User: The target is a DUF2190 family protein.

Target sequence: MAKNYVEDGNVLTLIAPAGGVKSGVPAVIGDLVVVPLVDAAEGEPFAGKTGGVWSLPAAAGLTQGAKCSVLNGELVAAATADSVAFGKITEPTVDGFASAMLIQQ

Starting nanobody sequence: DVQLVESGGGLVQPGGSLRLSCAASGFVSSLSHEGWFRQAPGKEREFIGSILLSIGQNFYAVSEKGRFTISRDNSKNTLYLQMNSLRPEDTAVYYCAAIPKSNMLRKWEYWGQGTLVTVSS

Computed backbone of the complex, before any changes:
């Protein structure tokens, strides 16, 4: 019987970094990219989703199935300078928003 | 309900500047985003940029980065679009719009009636 199982990992309890976190705004914690479910000030615990599909502000020209990154809370093309890999686009950019599936690297 | 009213449009020569205003009234605390669009004659509506109201962060269409600046006076519930280095191609009706927090699909639900900007040499 395995005794080292902790949790499913779909939602993590994490400590908010400098500047805090806002519900629905992607946050980077080391190599984790999560979407907070609540607001939290720096140093406070918060629940963060490690996956799921999110509607976010997005650069033009992102297409369904493409790899994407996040930069300053915006979905951008993969490998955009200074961006962090986010996942893959599920719905293309329309009127400044796209949908993307969050995929941990 | 939320109402949006644009102002500040007019005639300007190329290279000039204009600041557009969008006064929001009603249940403004229900909004998650506000933004600017434009529609030139015979063209589809074009996204210019937006602001996430909870943190005041701006997002811009790439083609407009550097010439247009979005800002907001939260005490007056008024959104601004500062447009610099205007060109004849910027001639359009400019609209402000908003997304309520309840719109899970992040669709622009409230719209103003627009203000005309004409850039003419």
């Amino acid at each position: 019987m395995a005794k080292n199982y902790v949790e499913d990992g779909n939602v993590l309890t994490l400590i908010a970094p400098a500047g805090g976190v806002k519900s629905g705004v992607p946050a980077v914690i080391g190599d984790l990219v999560v979407v907070p479910l609540v607001d939290a000030a720096e140093g406070e615990p918060f629940a963060g989703k490690t996956g799921g599909v999110w509607s976010l502000p997005a650069a033009a020209g992102l297409t369904q199935g493409a790899k994407c990154s996040v930069l300053n809370g915006e979905l951008v093309a993969a490998a955009t300078a200074d961006s962090v890999a986010f996942g893959k686009i599920t719905e293309p950019t329309v009127d400044g928003f796209a949908s993307a599936m969050l995929i941990q690297q | 309900d939320v109402q949006l009213v644009e102002s500040g449009g007019g005639l300007v020569q190329p290279g000039g500047s204009l600041r557009l205003s969008c006064a929001a009234s009603g249940f403004v605390s229900s909004l998650s985003h506000e933004g600017w669009f434009r529609q030139a004659p015979g063209k589809e509506r074009e996204f210019i940029g937006s602001i996430l109201l909870s943190i005041g962060q701006n997002f811009y269409a790439v083609s407009e980065k550097g010439r247009f600046t979005i800002s907001r006076d939260n005490s007056k519930n008024t959104l601004y679009l500062q447009m610099n280095s205007l060109r004849p191609e910027d001639t359009a009706v400019y609209y402000c719009a908003a997304i309520p927090k309840s719109n899970m699909l992040r669709k622009w639900e409230y719209w103003g009636q627009g203000t005309l900007v004409t850039v003419s040499s």

Reply: All structures and outcomes here are computed predictions, and none has been confirmed by experiment.

User: Numbering each chain sequentially, what does S54T in the binder's CDR2 do?

Reply: S54 only grazes the target's K22. The variant scores below the starting design, which remains the running best. The prediction cannot place it confidently on the target, so there are no reliable contacts to explain the cost of threonine's extra methyl group.

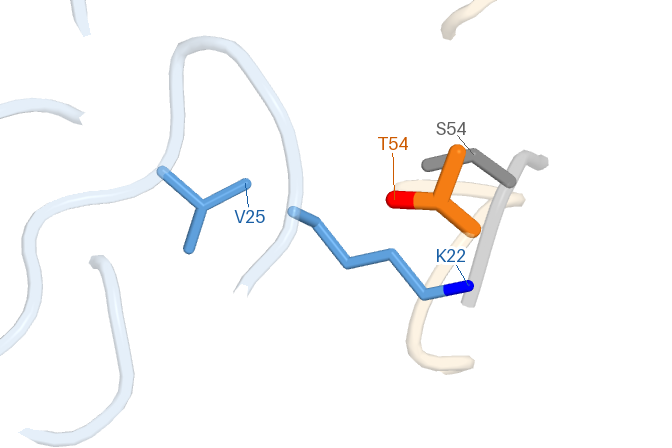
S54T beside target K22 and V25, with the old side chain in gray, the new one in orange and target residues in blue. The close-ups each come from a single predicted structure, whose polar contacts are dashed; the text counts only contacts that most of the models share.

User: What about R106N in CDR3?

Reply: R106 rests against S55 and F97, both in strands of the target. This substitution is predicted to boost binding greatly and is carried forward. N106 still meets F97 and adds hydrogen bonds to the backbone and side chain of S55. Its short amide probably sits at the right distance to pair with the strand, where the long arginine only leans on it.

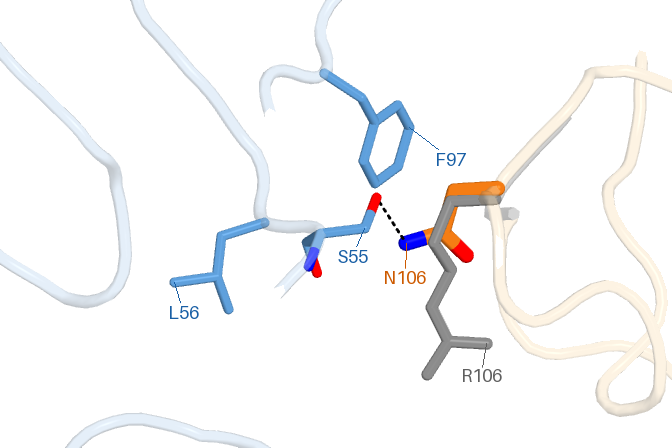
R106N with target residues S55, L56 and F97.

User: With N106 in place, how does S54G fare?

Reply: The serine again has just a glancing contact with target K22. Replacing it is predicted to diminish binding, so S54 stays. Glycine makes no stable contact with the target. It may leave CDR2 too flexible, though the contacts alone say little about the cause.

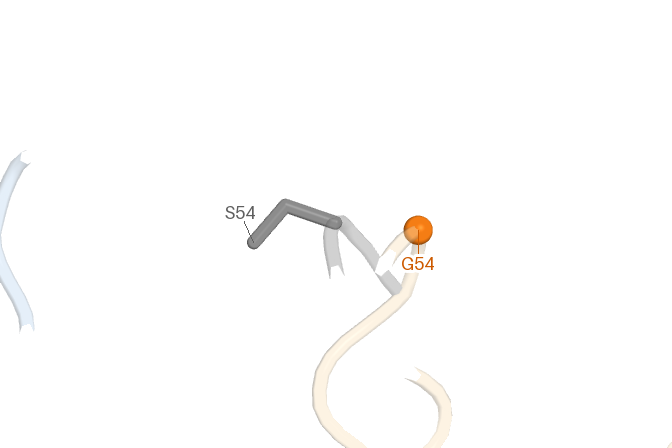
S54G, with no target residue near enough to be drawn.

User: And F59L, also in CDR2?

Reply: F59 lies against the target's strand residues P57 and E74. The leucine variant scores far below the running best and is set aside. No dependable bound arrangement emerges for it. Leucine is also hydrophobic, so the likely loss is shape: a flat aromatic face can cover a proline ring in a way that a branched chain cannot.

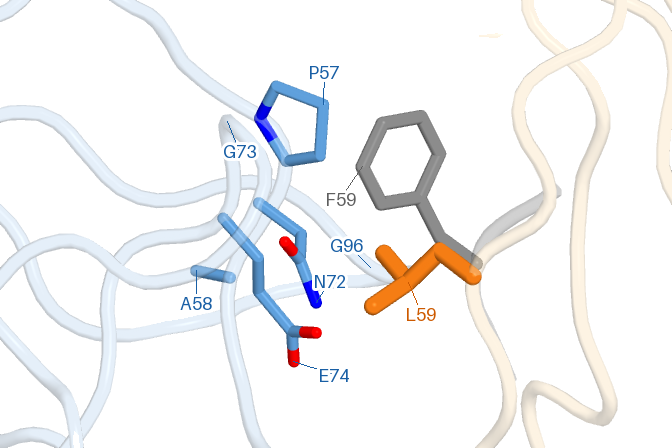
F59L among target residues including P57, N72 and E74.

User: What happens with S54W+F59Y?

Reply: In the running best, S54 brushes target K22, while F59 covers P57 and E74. Together the substitutions are predicted to impair binding severely, and neither is kept. W54 presses on K22, and Y59 touches P57, G73 and E74 and hydrogen bonds to the N72 backbone. However, the binder's Q57 loses its own bond to that backbone, and its W108 no longer packs against target D95. The larger side chains may shift the binder, but this trial cannot apportion the blame.

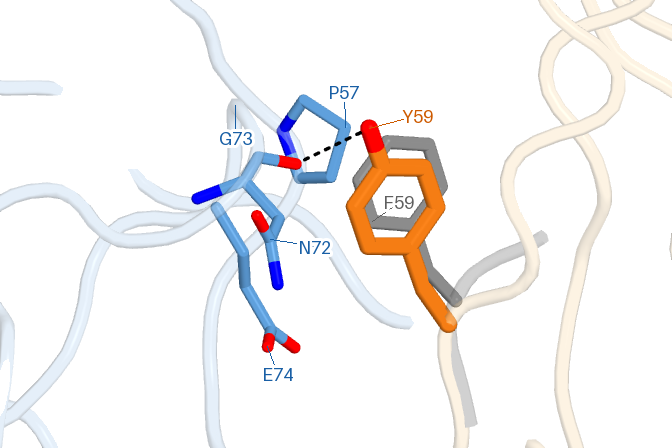
F59Y with target residues P57, N72, G73 and E74.

User: How about S54I+F59L at the same positions?

Reply: These replace the same light touch on target K22 and the ring against P57 and E74. The pair scores far below the running best and is dropped. Its position on the target is uncertain. F59L alone behaves similarly, so the effect of isoleucine cannot be separated out.

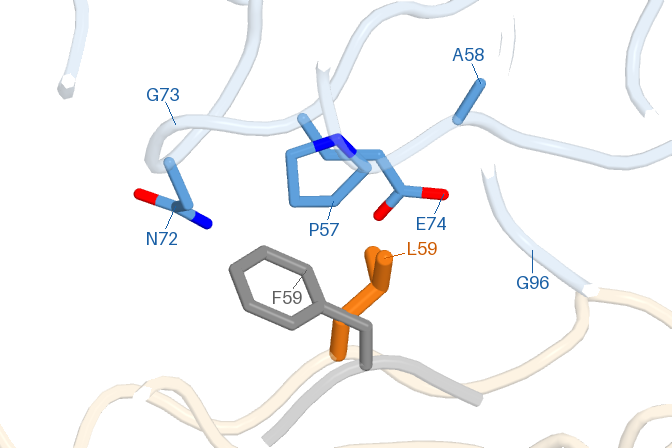
F59L from this pair, near target P57, N72 and E74.

User: What does Q57H do in CDR2?

Reply: The binder's Q57 hydrogen bonds to the backbone of N72, in a target loop. Histidine is predicted to diminish binding, so glutamine is retained. H57 bonds to the same backbone, which leaves the difference unexplained by the contacts. Perhaps the flexible glutamine reaches it with less strain.

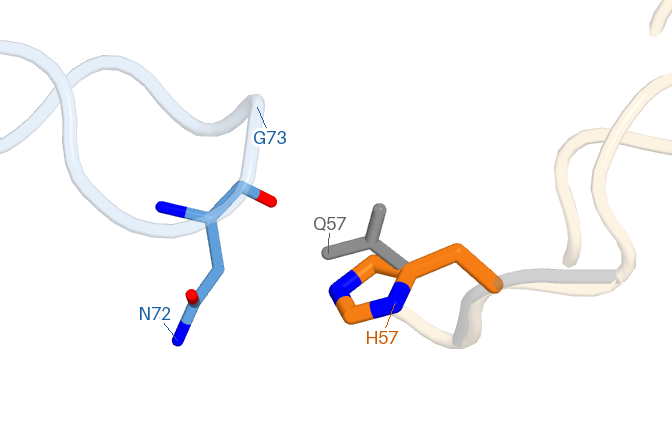
Q57H next to target N72 and G73.

User: Turning to CDR1, what about H33G?

Reply: H33 sits against target F97. The variant scores about level with the running best and is not adopted. G33 has no persistent contact, but the binder's L52 now settles against target P57 and F97, which plausibly makes up for the missing ring.

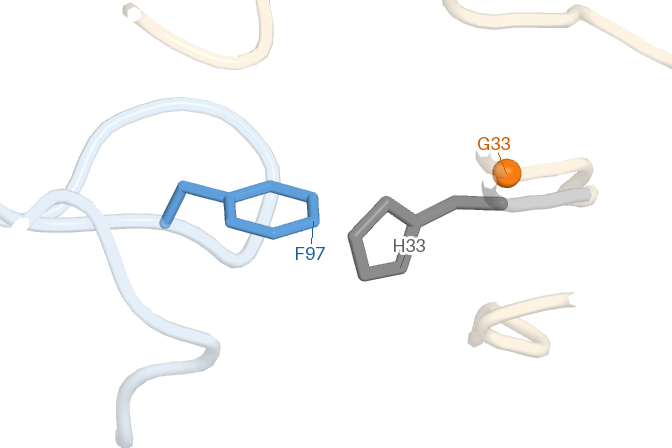
H33G beside target F97.

User: What comes of N106D+W108N in CDR3?

Reply: N106 hydrogen bonds to target S55 and touches F97, while W108 lies against D95 and F97 and bonds to the D95 backbone. Changing both is predicted to impair binding sharply, and the pair is discarded. The variant has no reliable placement. Aspartate lacks asparagine's side-chain hydrogen bond donor, and asparagine lacks tryptophan's broad surface, so either substitution could be responsible.

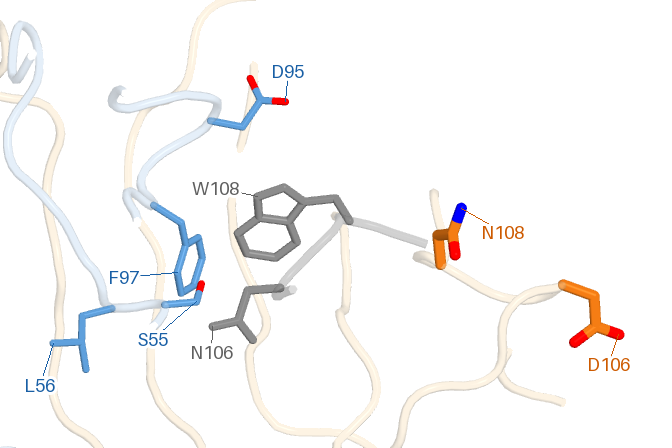
N106D+W108N laid onto the earlier design's pose, with target S55, L56, D95 and F97.

User: How does H33L compare?

Reply: The histidine it replaces is the one contacting target F97. With leucine, the design scores far below the running best, so H33 stays. The prediction settles on no clear complex. Since glycine is tolerated here, losing the ring cannot be the whole reason; leucine's branched bulk may fit poorly beside F97.

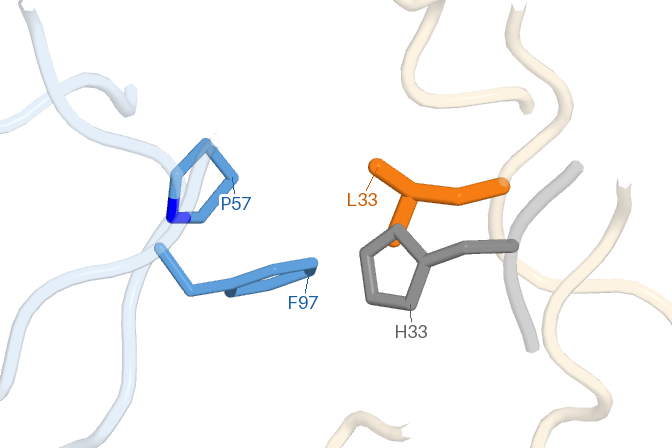
H33L with target P57 and F97.

User: And K101I in CDR3?

Reply: K101 has no lasting contact with the target. Predicted binding is essentially unchanged, and the running best keeps its lysine. Isoleucine makes no consistent contact either, which probably explains why trading a charge for a hydrophobic group matters so little.

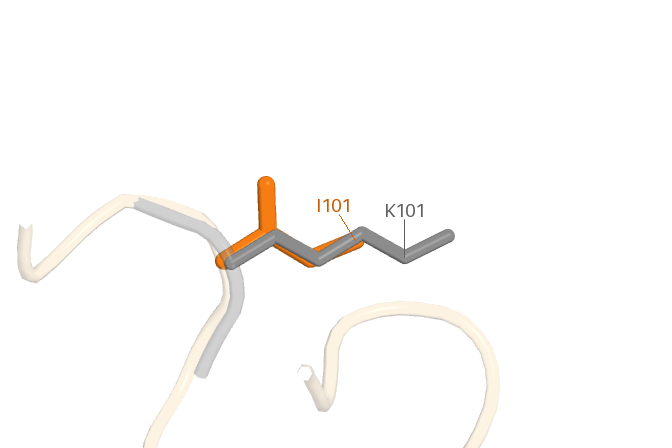
K101I, with no target residue within drawing distance.

User: What is the effect of L105R in the same loop?

Reply: L105 only skims target S55. Arginine is predicted to improve binding, and it joins N106 in the running best. R105 forms a salt bridge with target E91 and a backbone hydrogen bond to S55. Its length and positive charge appear to suit an acidic partner that leucine cannot use.

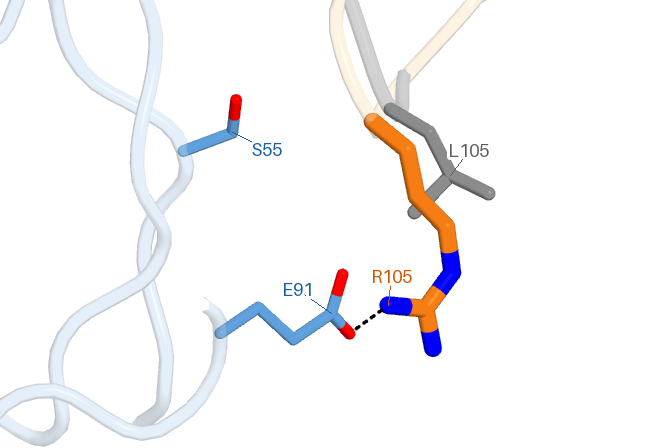
L105R with target S55 and E91.

User: On that background, what does H33Y+N58T do?

Reply: H33 contacts target F97, whereas N58 in CDR2 has no regular partner on the target. The pair scores above the running best, and both substitutions are carried forward. Y33 spans target P57 and F97, while T58 still makes no firm contact. The larger aromatic ring is a plausible source of the gain, but neither substitution is tested alone, so the credit belongs to the pair.

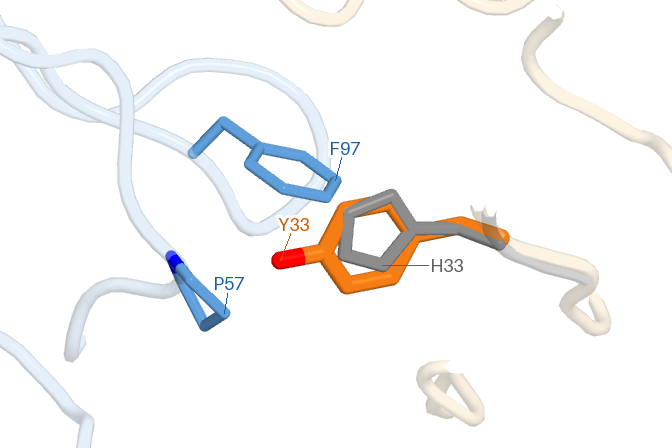
H33Y alongside target P57 and F97.

User: What if N106R now restores the starting residue?

Reply: N106 holds target S55 through hydrogen bonds and rests on F97. The reversal is predicted to diminish binding, so asparagine remains. Arginine touches both residues but forms neither the backbone nor the side-chain bond, supporting the idea that those bonds are what make asparagine valuable.

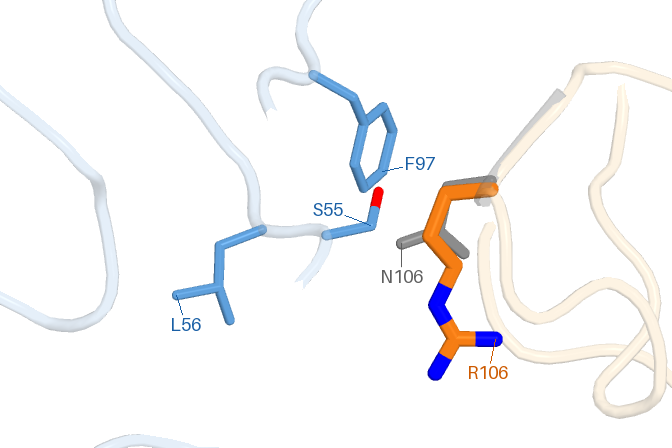
N106R near target S55, L56 and F97.

User: How does F59N+N106I turn out?

Reply: F59 supplies the ring against target P57 and E74, and N106 bonds to S55 while touching F97. This variant scores far below the running best and is not kept. N59 still meets P57 and E74 and adds a bond to the target's G96 backbone, and binder Q57 gains packing against N72. I106 touches S55 and F97 without hydrogen bonding, and binder R105 loses its backbone bond to S55. The new contacts apparently cannot offset losing the ring and the S55 bonds, though each substitution's share is unknown.

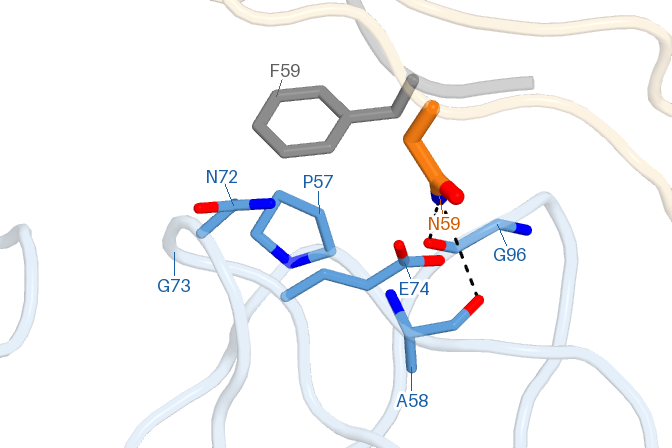
F59N among target residues including P57, E74 and G96.

User: What about F59Y by itself?

Reply: F59 again starts against target P57 and E74. Tyrosine scores about the same, so phenylalanine stays. Y59 preserves both contacts, although binder Q57 loses its bond to the N72 backbone. Either ring seems to serve. That points toward tryptophan, or the combination, as the problem in S54W+F59Y, with the caveat that the backgrounds differ.

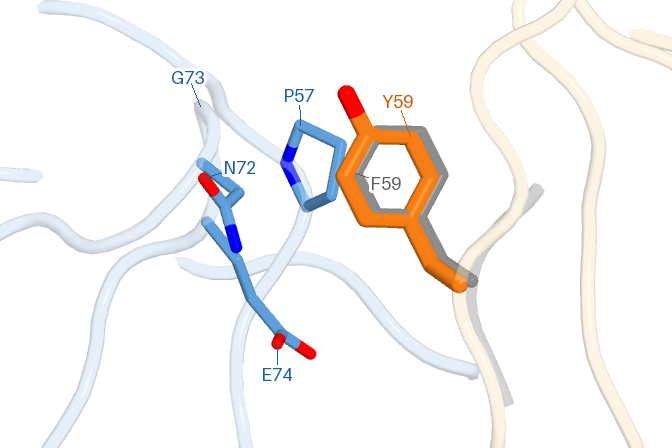
F59Y on its own, with target P57, N72, G73 and E74.

User: Which design is best overall, and what does this target want from a binder?

Reply: The best carries H33Y+N58T+L105R+R106N. It scores far above the starting design, and its interface is predicted with confidence.

Final sequence: DVQLVESGGGLVQPGGSLRLSCAASGFVSSLSYEGWFRQAPGKEREFIGSILLSIGQTFYAVSEKGRFTISRDNSKNTLYLQMNSLRPEDTAVYYCAAIPKSNMRNKWEYWGQGTLVTVSS

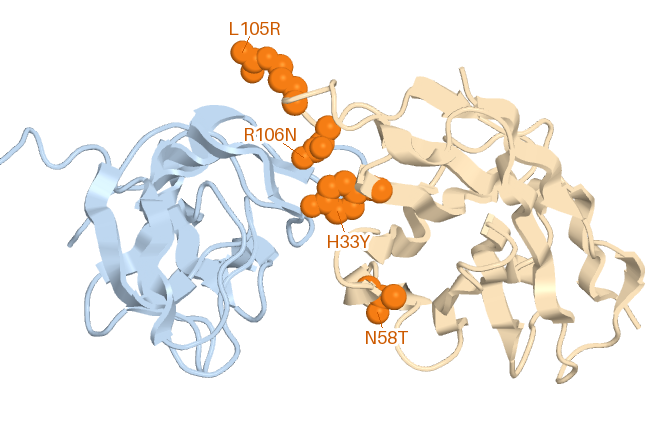
The whole final complex, with the target in pale blue, the binder in pale orange and side chains that differ from the start as orange spheres.

The predictions favor aromatic and hydrophobic cover over the target's P57 and F97. Binder Y33 touches both, position 59 meets P57 with phenylalanine or tyrosine, and I99 and W108 lie against F97. W108 also bonds to the backbone of target D95, in a loop contacted by the binder's framework residues F37 and F47.

Beside that patch, they favor well-matched polar side chains on the binder: a short amide at 106 to hydrogen bond with target S55, arginine at 105 to reach E91, and glutamine over histidine at 57 for the N72 backbone. Serine remains the preferred residue at binder position 54, next to I55, which rests on target K22.

The predictions argue against leucine at binder positions 33 or 59, threonine or glycine at 54, and changes that give up the hydrogen bonds to target S55 or replace N106 and W108 together. Added contacts alone are a poor guide, since a variant can gain them while losing others and score far lower.